The target was flavonol synthase/flavanone 3-hydroxylase from Pentapetalae.

Target sequence: MASTLPPQVNQKSNNGITPFTSVKTLSESPDFNSIPSSYTYTTNPHDENEIVADQDEVNDPIPVIDYSLLINGNHDQRTKTIHDIGKACEEWGFFILTNHSVSKSLMEKMVDQVFAFFNLKEEDKQVYADKEVTDDSIKYGTSFNVSGDKNLFWRDFIKIIVHPKFHSPDKPSGFRETSAEYSRKTWKLGRELLKGISESLGLEVNYIDKTMNLDSGLQMLAANLYPPCPQPDLAMGMPPHSDHGLLNLLIQNGVSGLQVLHNGKWINVSSTSNCFLVLVSDHLEIMSNGKYKSVVHRAAVSNGATRMSLATVIAPSLDTVVEPASELLDNESNPAAYVGMKHIDYMKLQRNNQLYGKSVLNKVKI

Starting minibinder sequence: SEKEERIKKLKKRIEYYSKKIKKATDKIIKLEEQLKNAPEGEKEEIKEKIQSYKDTRKLFENMKERTEKRLEKVKK

The predicted pose of the binder on its target:
């Protein structure tokens, strides 16, 4: 046999296990210098419709929000911070959060534990790969075909449900303890942000917390590994998409790759230390009747370094019907722009549709 | 002109970052004074706050530096 490349993801069952070749395994193959064609995205350097800019090249700077002023600020500081949050959610769907309540050491430990998971032997990770339904609490995977999607993503992932019930892989050592603390801290952080977001919309402070049933809300840790790619211009780590849920609190390992869509331009988001990247997600767009728009974003890959991202998704309880807040509606000037849908049904739409842009969100627009 | 308007916007952004750097520096100084007199049980929390404002200052310093480089290119 002349092929030195690992086979593509295998969908066949083997004692209920669906084995696949991870991108990490592929990237570590001897003499690996070209990617399989299944990973190749549009690479036309003359795509005149796509503009990529550094953050200093746009008129508006990326918003930066000081969390401590939301929580501990005096009346004037808090009022201004709430206004700035609303402006960021409306104009960007994205902001950088500083002076937050999660210690730098915990963030660094969590990043280290995510790397340690991906560095486990494949058989230790693959025990989580044979779970194909959403009721599985832990899922390890790689790129996958969604109906209509013919290109593979240059990334491996692990998704872990941590609220309303905490789950953790058994390995590596220390992962359970670190992720338990990290998930508790980021859950509290996200709920406090959503209180500020409620107020920025002119709603009662607990409006989102109550109507999204966050005591039973869904929290998911989603870690992505983007190994070095020998042909990074031909591949995409994650294609353009928006997230389900209310907010995504994102951290990274100090390697850049996140791009957000702002005013028709893809903006490179620089790697930052001791910050959360906060992304407005689809259910905030729906609840706000489109006043706040979920951000379309993507992940680029590079030749020289492994990138890791860890998302904390904060979402309504699964049985919550997410719909525009009636307090924001007016039959004449601001009628409902979205139909109501249970969170669990929205997730089914997401699984059954191509991951591209706002394709799922558009199915609920009126 | 569009070049003159671009220069004006970049200068205003640099001024904004400079103000944020100053605010972070003032907060660090205040927290360092609080640390000197703090009860032992409060010192670790104050040290974490100091580090957080140092990291915030660095964020704005990096944004300022990138914007200054862009301003020099546009002025050319």
């Amino acid at each position: 046999m002349a092929s030195t490349l690992p086979p593509q993801v295998n969908q066949k069952s083997n004692n209920g296990i669906t084995p696949f070749t991870s991108v990490k395994t592929l990237s570590e193959s001897p003499d690996f210098n070209s990617i399989p064609s299944s990973y190749t995205y549009t690479t036309n350097p003359h795509d005149e419709n796509e503009i990529v800019a550094d953050q200093d090249e746009v008129n508006d700077p990326i918003p930066v929000i000081d969390y401590s002023l939301l929580i501990n600020g005096n009346h004037d500081q808090r009022t201004k911070t709430i206004h700035d949050i609303g402006k960021a959610c409306e104009e960007w769907g994205f902001f950088i959060l500083t002076n937050h309540s999660v210690s730098k050491s915990l963030m660094e430990k969590m990043v280290d534990q995510v790397f340690a998971f991906f560095n486990l032997k494949e058989e230790d990770k693959q025990v989580y790969a044979d779970k194909e339904v959403t009721d599985d609490s832990i899922k390890y995977g790689t790129s996958f075909n969604v109906s209509g999607d013919k290109n593979l993503f240059w990334r491996d992932f692990i998704k872990i449900i941590v609220h309303p019930k905490f789950h953790s892989p058994d390995k590596p050592s220390g992962f359970r303890e670190t992720s338990a603390e990290y998930s508790r801290k980021t859950w509290k952080l996200g709920r406090e942000l959503l209180k500020g977001i409620s107020e920025s919309l002119g709603l009662e402070v607990n409006y989102i917390d109550k109507t999204m049933n966050l005591d039973s809300g869904l929290q998911m840790l989603a870690a992505n590994l983007y190994p070095p790619c020998p042909q990074p211009d031909l591949a995409m780590g994650m294609p353009p998409h928006s997230d389900h849920g209310l907010l995504n609190l994102l951290i990274q390992n100090g390697v850049s790759g996140l791009q957000v869509l702002h005013n028709g331009k893809w903006i490179n988001v620089s790697s930052t230390s001791n910050c959360f990247l906060v992304l407005v997600s689809d259910h905030l767009e729906i609840m706000s009747n489109g006043k706040y728009k979920s951000v379309v974003h993507r992940a680029a890959v590079s030749n020289g370094a492994t990138r890791m991202s860890l998302a904390t998704v904060i979402a309504p309880s699964l049985d919550t019907v997410v719909e525009p807040a009636s307090e924001l509606l007016d039959n004449e000037s601001n009628p409902a722009a979205y139909v109501g849908m249970k969170h669990i049904d929205y997730m089914k739409l997401q699984r059954n549709n191509q991951l591209y842009g706002k394709s799922v969100l558009n199915k609920v627009k009126i | 002109s569009e070049k003159e308007e671009r220069i004006k916007k970049l200068k205003k952004r640099i001024e904004y970052y400079s103000k944020k750097i100053k605010k972070a520096t003032d907060k660090i100084i205040k927290l360092e004074e609080q640390l000197k007199n703090a009860p032992e049980g409060e010192k670790e929390e104050i040290k974490e706050k100091i580090q957080s404002y140092k990291d915030t200052r660095k964020l704005f310093e990096n944004m300022k530096e990138r914007t200054e480089k862009r301003l020099e290119k546009v002025k050319k």

All binding outcomes below were judged from predicted structures, so both structures and outcomes were computed rather than measured.

Trial 1 swapped binder glutamine 51 to threonine and leucine 59 to serine, and predicted affinity for the target decreased sharply. On binder helix 2, Leu59 had rested against target Val64 and Thr272, while Gln51 had only grazed target Lys104 and Asn274. The variant could not be placed reliably, plausibly because small, polar serine could not replace leucine's hydrophobic packing.

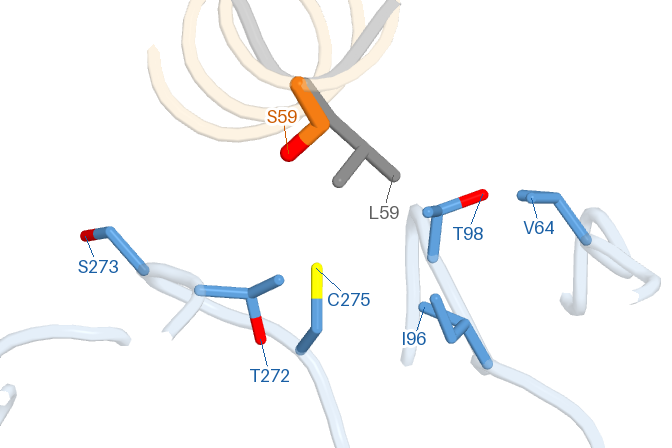
Binder leucine 59 (gray) to serine (orange), overlaid on the earlier pose, with target residues including Val64 and Thr272 (blue). Dashes in these pictures mark polar contacts in a single prediction; the text follows the consensus of the predictions, so the two can differ.

In trial 2, swapping glutamate 48 to threonine and serine 52 to threonine greatly reduced predicted binding relative to the current lead, still the starting design. On helix 2, binder Ser52 had hydrogen-bonded to target Asn99, and Glu48 had brushed target Ser103. No dependable pose emerged. Threonine retained a hydroxyl at position 52, but its extra methyl may have hindered that bond.

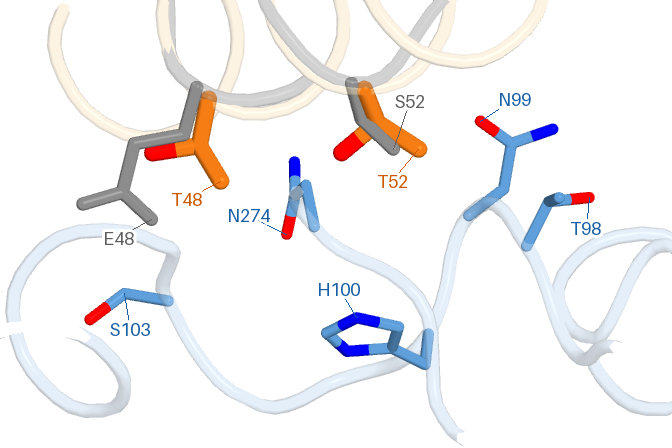
Serine 52 and glutamate 48 to threonine, on the earlier pose, with target Asn99 and Ser103.

Trial 3, lysine 9 to histidine with threonine 56 to leucine, was expected to weaken the complex severely. Binder Lys9, on helix 1, had scarcely reached target Asn59, whereas Thr56, on helix 2, had packed against target Thr98 and hydrogen-bonded to Asn99. The variant's placement was uncertain, perhaps because leucine added bulk and removed the hydroxyl.

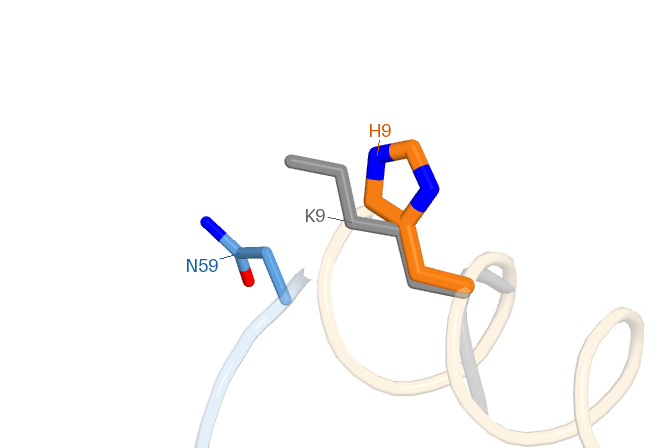
Lysine 9 to histidine, on the earlier pose, with target Asn59.

Carrying arginine 6 to alanine, aspartate 55 to glutamate and threonine 56 to proline, the trial 4 binder formed a much weaker modelled interaction than the current lead. Its Arg6, on helix 1, had only skimmed target Glu57, but Asp55, on helix 2, had made a salt bridge to target Lys104 and a hydrogen bond to Asn274. No reliable pose remained. Proline probably disturbed the helix, and the longer glutamate may have misplaced the charge.

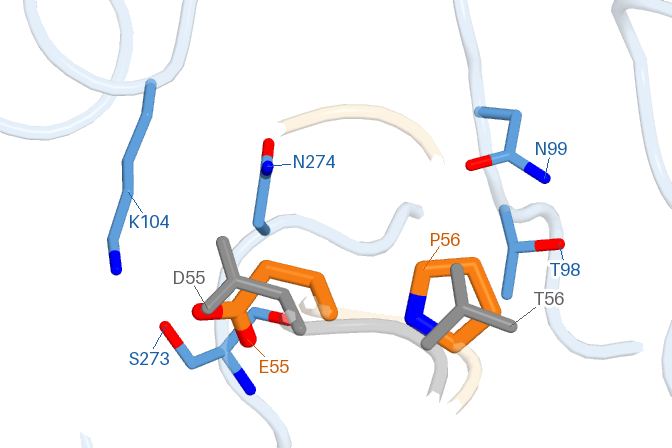
Aspartate 55 to glutamate and threonine 56 to proline, on the earlier pose, with target Asn99, Lys104 and Asn274.

Trial 5 changed glutamine 51 to phenylalanine, aspartate 55 to glycine and arginine 66 to histidine: predicted binding fell far below the current lead's. Binder Gln51 and Arg66 had been marginal, the latter grazing target Gln55, Asp56 and Ser270. The complex could not be modelled with confidence. Glycine was a likely cause, since it removed the salt-bridging carboxylate and tends to destabilize helices.

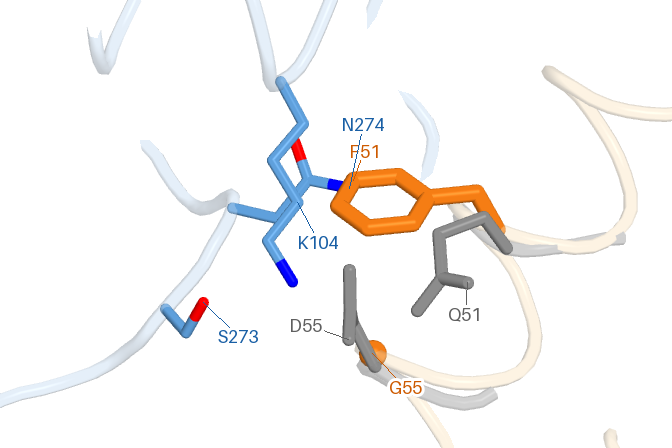
Aspartate 55 to glycine and glutamine 51 to phenylalanine, on the earlier pose, with target Lys104 and Asn274.

With arginine 6 to leucine and arginine 66 to glycine in trial 6, predicted affinity increased, and the variant became the current lead. Both sites stayed peripheral, Leu6 brushing target Asn59 and Gly66 target Asp56. However, binder Arg70 on helix 2, previously salt-bridged to target Glu57, gained hydrogen bonds to target Asn59 and the backbone of Glu57 and Val58. The benefit may thus have been indirect, and neither swap could be credited alone.

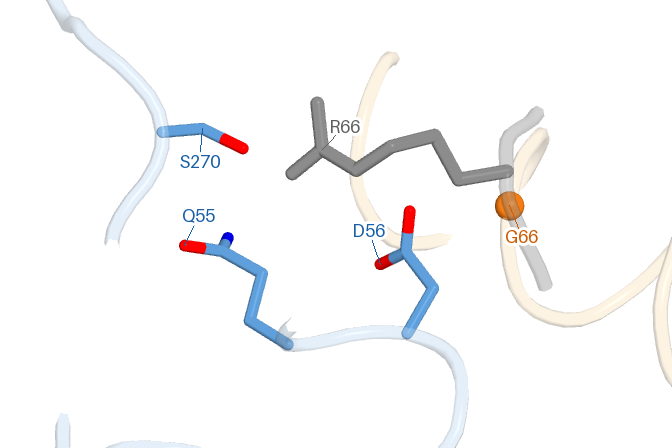
Arginine 66 to glycine, with target Gln55, Asp56 and Ser270.

In trial 7, alanine 24 to asparagine, glutamate 48 to aspartate and tyrosine 53 to phenylalanine together improved predicted binding and were carried forward. On binder helix 1, Ala24 had lacked a stable contact, whereas Asn24 hydrogen-bonded to target Asn99. Binder Phe53 kept tyrosine's packing against that asparagine, and Thr56 now packed there too. The shorter Asp48 settled against target Ser103. Fuller engagement of target Asn99, whose amide can both donate and accept hydrogen bonds, plausibly contributed.

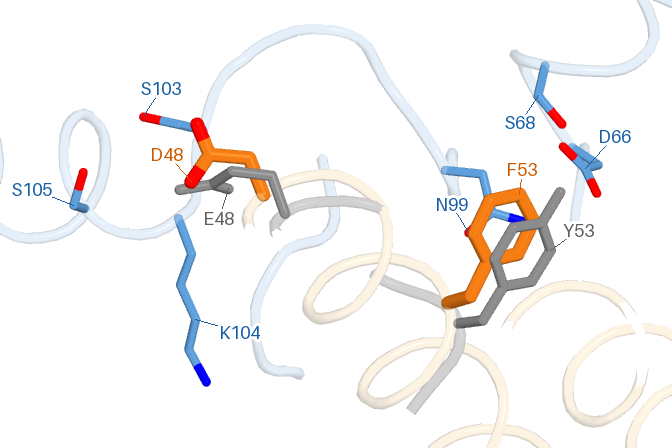
Tyrosine 53 to phenylalanine and glutamate 48 to aspartate, with target Ser68, Asn99 and Ser103.

Trial 8, phenylalanine 60 to valine with arginine 70 to tyrosine, was expected to weaken the complex greatly. Binder Phe60, on helix 2, had lain against target Val64, and Arg70 had hydrogen-bonded along target Glu57 to Asn59. The variant found no convincing placement. Valine probably lacked the reach of phenylalanine, and tyrosine the multiple hydrogen-bond donors of arginine.

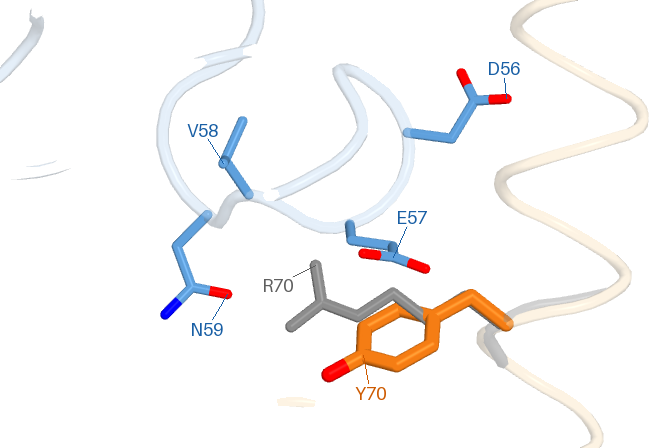
Arginine 70 to tyrosine, on the earlier pose, with target Asp56 through Asn59.

Carrying serine 52 to threonine, aspartate 55 to glutamate and arginine 70 to alanine, the trial 9 binder formed a far weaker predicted interaction than the current lead. It adopted a different pose: Thr52 met target Pro61 instead of Asn99, Glu55 grazed target Val64 instead of pairing with Lys104, and Ala70 made no lasting contact. These polar residues had probably helped to orient the binder.

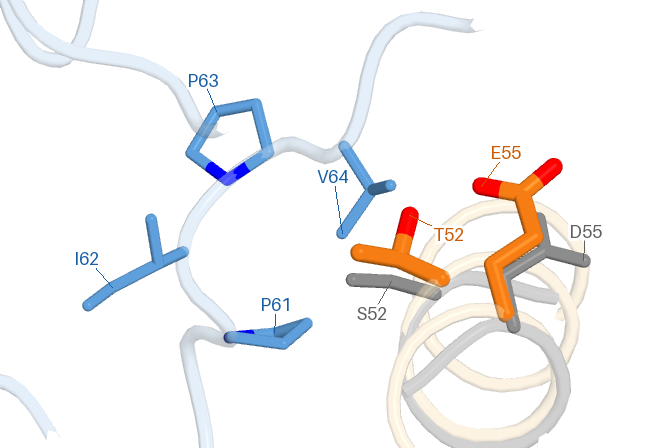
Serine 52 to threonine and aspartate 55 to glutamate, with the old binder overlaid on the new pose, beside target Pro61 and Val64.

Trial 10 changed lysine 23 to tyrosine and glycine 66 to arginine: predicted binding rose, and both swaps entered the current lead. On helix 1, Tyr23 lightly touched target Asp66 and Leu69, where lysine had made no steady contact. The restored Arg66, on helix 2, packed against target Asp56 and formed a salt bridge absent from the starting design. This pairing may have helped, though trial 6 suggested that the value of arginine here depended on its surroundings.

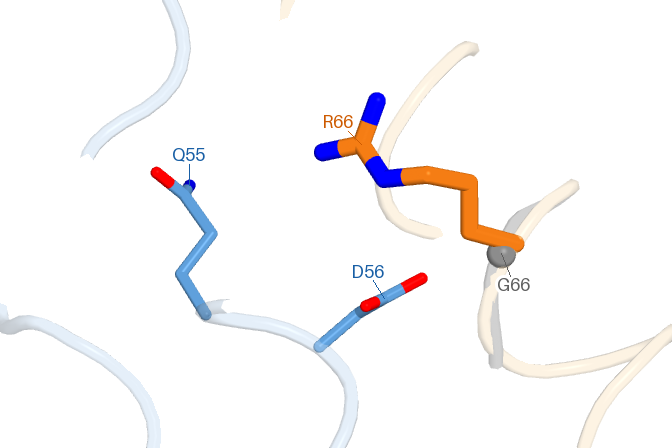
Glycine 66 to arginine, with target Gln55 and Asp56.

With aspartate 55 to proline and phenylalanine 60 to asparagine in trial 11, predicted affinity decreased steeply. The swaps removed the binder side chains that had engaged target Lys104, Asn274 and Val64, and no trustworthy pose resulted. Proline may have distorted helix 2, while polar asparagine was likely a poor partner for the target valine.

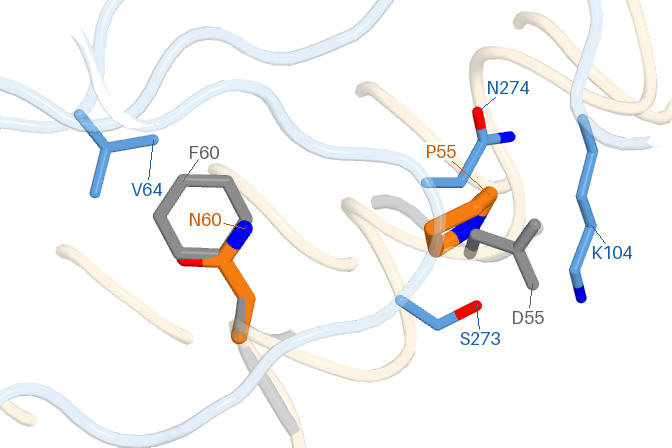
Aspartate 55 to proline and phenylalanine 60 to asparagine, on the earlier pose, with target Val64, Lys104 and Asn274.

In trial 12, serine 52 to tyrosine, threonine 56 to tyrosine and methionine 63 to histidine greatly reduced predicted binding. Binder Ser52 and Thr56 had both hydrogen-bonded to target Asn99, and Met63, further along helix 2, had leaned on target Val64. The variant's position was unresolved. Tyrosine rings were probably too large for sites that had held small hydroxyl side chains.

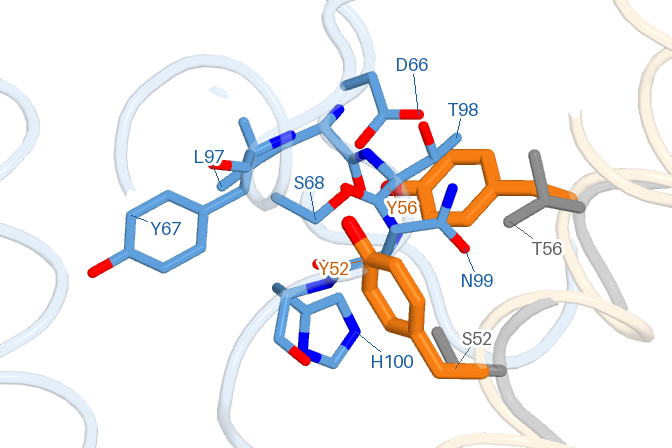
Threonine 56 and serine 52 to tyrosine, on the earlier pose, with target Thr98, Asn99 and His100.

Trial 13, combining phenylalanine 53 to valine, threonine 56 to valine and arginine 70 to phenylalanine, was expected to weaken the complex severely. Binder Val53 hardly reached target Asn99, and Val56 retained only its packing against target Thr98. Binder Asn24 and Ser52 also lost their bonds to Asn99, the serine turning to target Asn274. Phe70 still lay against target Glu57 but made no backbone hydrogen bonds. Nonpolar packing apparently could not replace these polar networks.

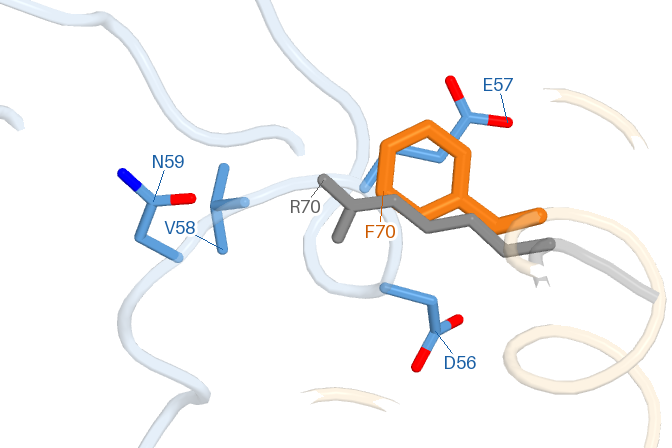
Arginine 70 to phenylalanine, with target Asp56 through Asn59.

Carrying leucine 59 to alanine and arginine 66 to methionine, the trial 14 binder formed a much weaker modelled interaction than the current lead. Its Leu59 had packed against target Thr272, and Arg66 had paired with target Asp56. No credible pose was obtained, and the lost bulk, the lost charge or both could have been responsible.

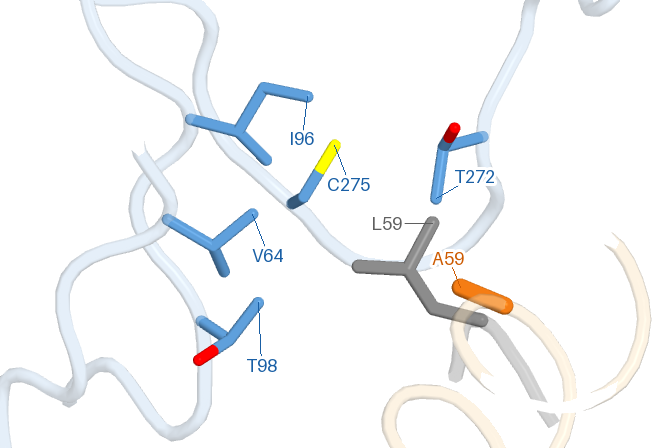
Leucine 59 to alanine, on the earlier pose, with target Val64, Ile96 and Thr272.

Trial 15 changed tyrosine 23 to phenylalanine, asparagine 24 to serine and arginine 70 to histidine: predicted binding went down. Binder Phe23 remained peripheral, Ser24 lost the bond to target Asn99, and His70 merely brushed target Asp56 and Glu57. Packing of binder Asp48 against target Ser103, and of Thr56 against Asn99, also disappeared. Serine and histidine were probably too short to preserve the hydrogen bonds.

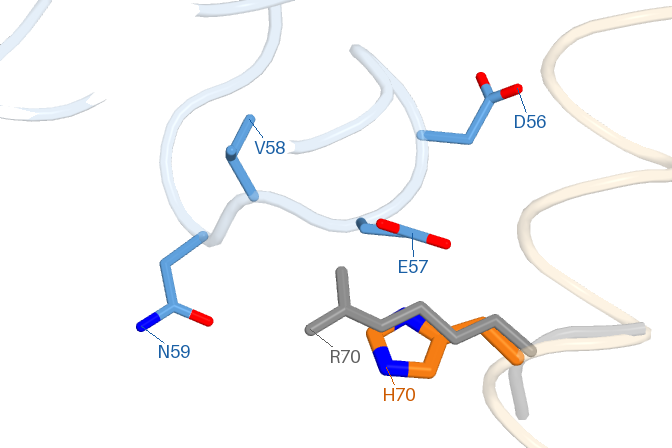
Arginine 70 to histidine, with target Asp56 through Asn59.

With glutamine 51 to asparagine, serine 52 to threonine and phenylalanine 53 to threonine in trial 16, predicted affinity decreased sharply. Binder Asn51 lost the packing against target Lys104 that glutamine made in the current lead. Thr52 lay against target Asn99 but hydrogen-bonded to Asn274 instead, and binder Thr53 scarcely reached Asn99. A new bond from binder Lys27 to target Ser68 evidently did not compensate.

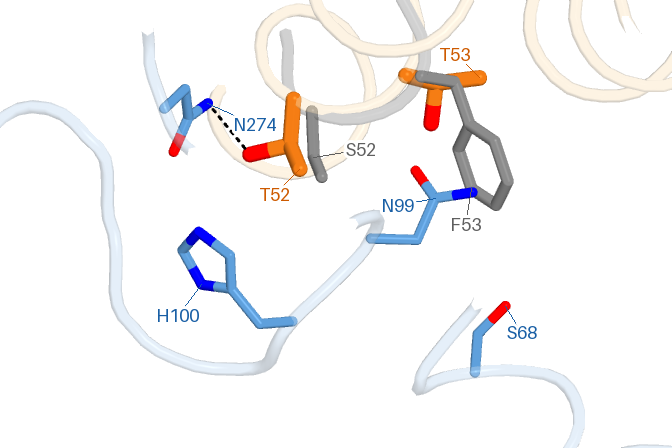
Serine 52 and phenylalanine 53 to threonine, with target Ser68, Asn99 and Asn274.

The best design came from trial 10 and was predicted to bind far better than the start, with a confidently modelled interface. It carried Leu6, Tyr23, Asn24, Asp48 and Phe53, with position 66 returned to arginine.

Final sequence: SEKEELIKKLKKRIEYYSKKIKYNTDKIIKLEEQLKNAPEGEKEEIKDKIQSFKDTRKLFENMKERTEKRLEKVKK

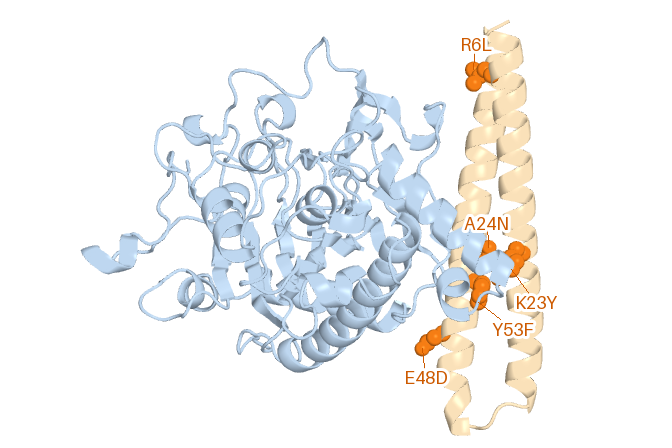
The final complex, with the target pale blue, the binder pale orange and side chains that differ from the start as orange spheres.

Because swaps were never tested singly, the preferences at each position remained inferences. The predictions favored surrounding target Asn99 with small hydroxyl side chains at binder Ser52 and Thr56, an amide at Asn24 and an aromatic ring at Phe53. They also favored binder Asp55 facing target Lys104 and Asn274, and hydrophobic Leu59, Phe60 and Met63 over target Thr272 and Val64. The target's acidic stretch suited long, basic side chains, with binder Arg70 bonding to the backbone of target Asp56 to Val58 and, less essentially, binder Arg66 pairing with target Asp56. The predictions disfavored designs with proline or glycine in the middle of helix 2, larger side chains at 52, 55 or 56, smaller or more polar ones at 59 or 60, or any tested replacement for Arg70.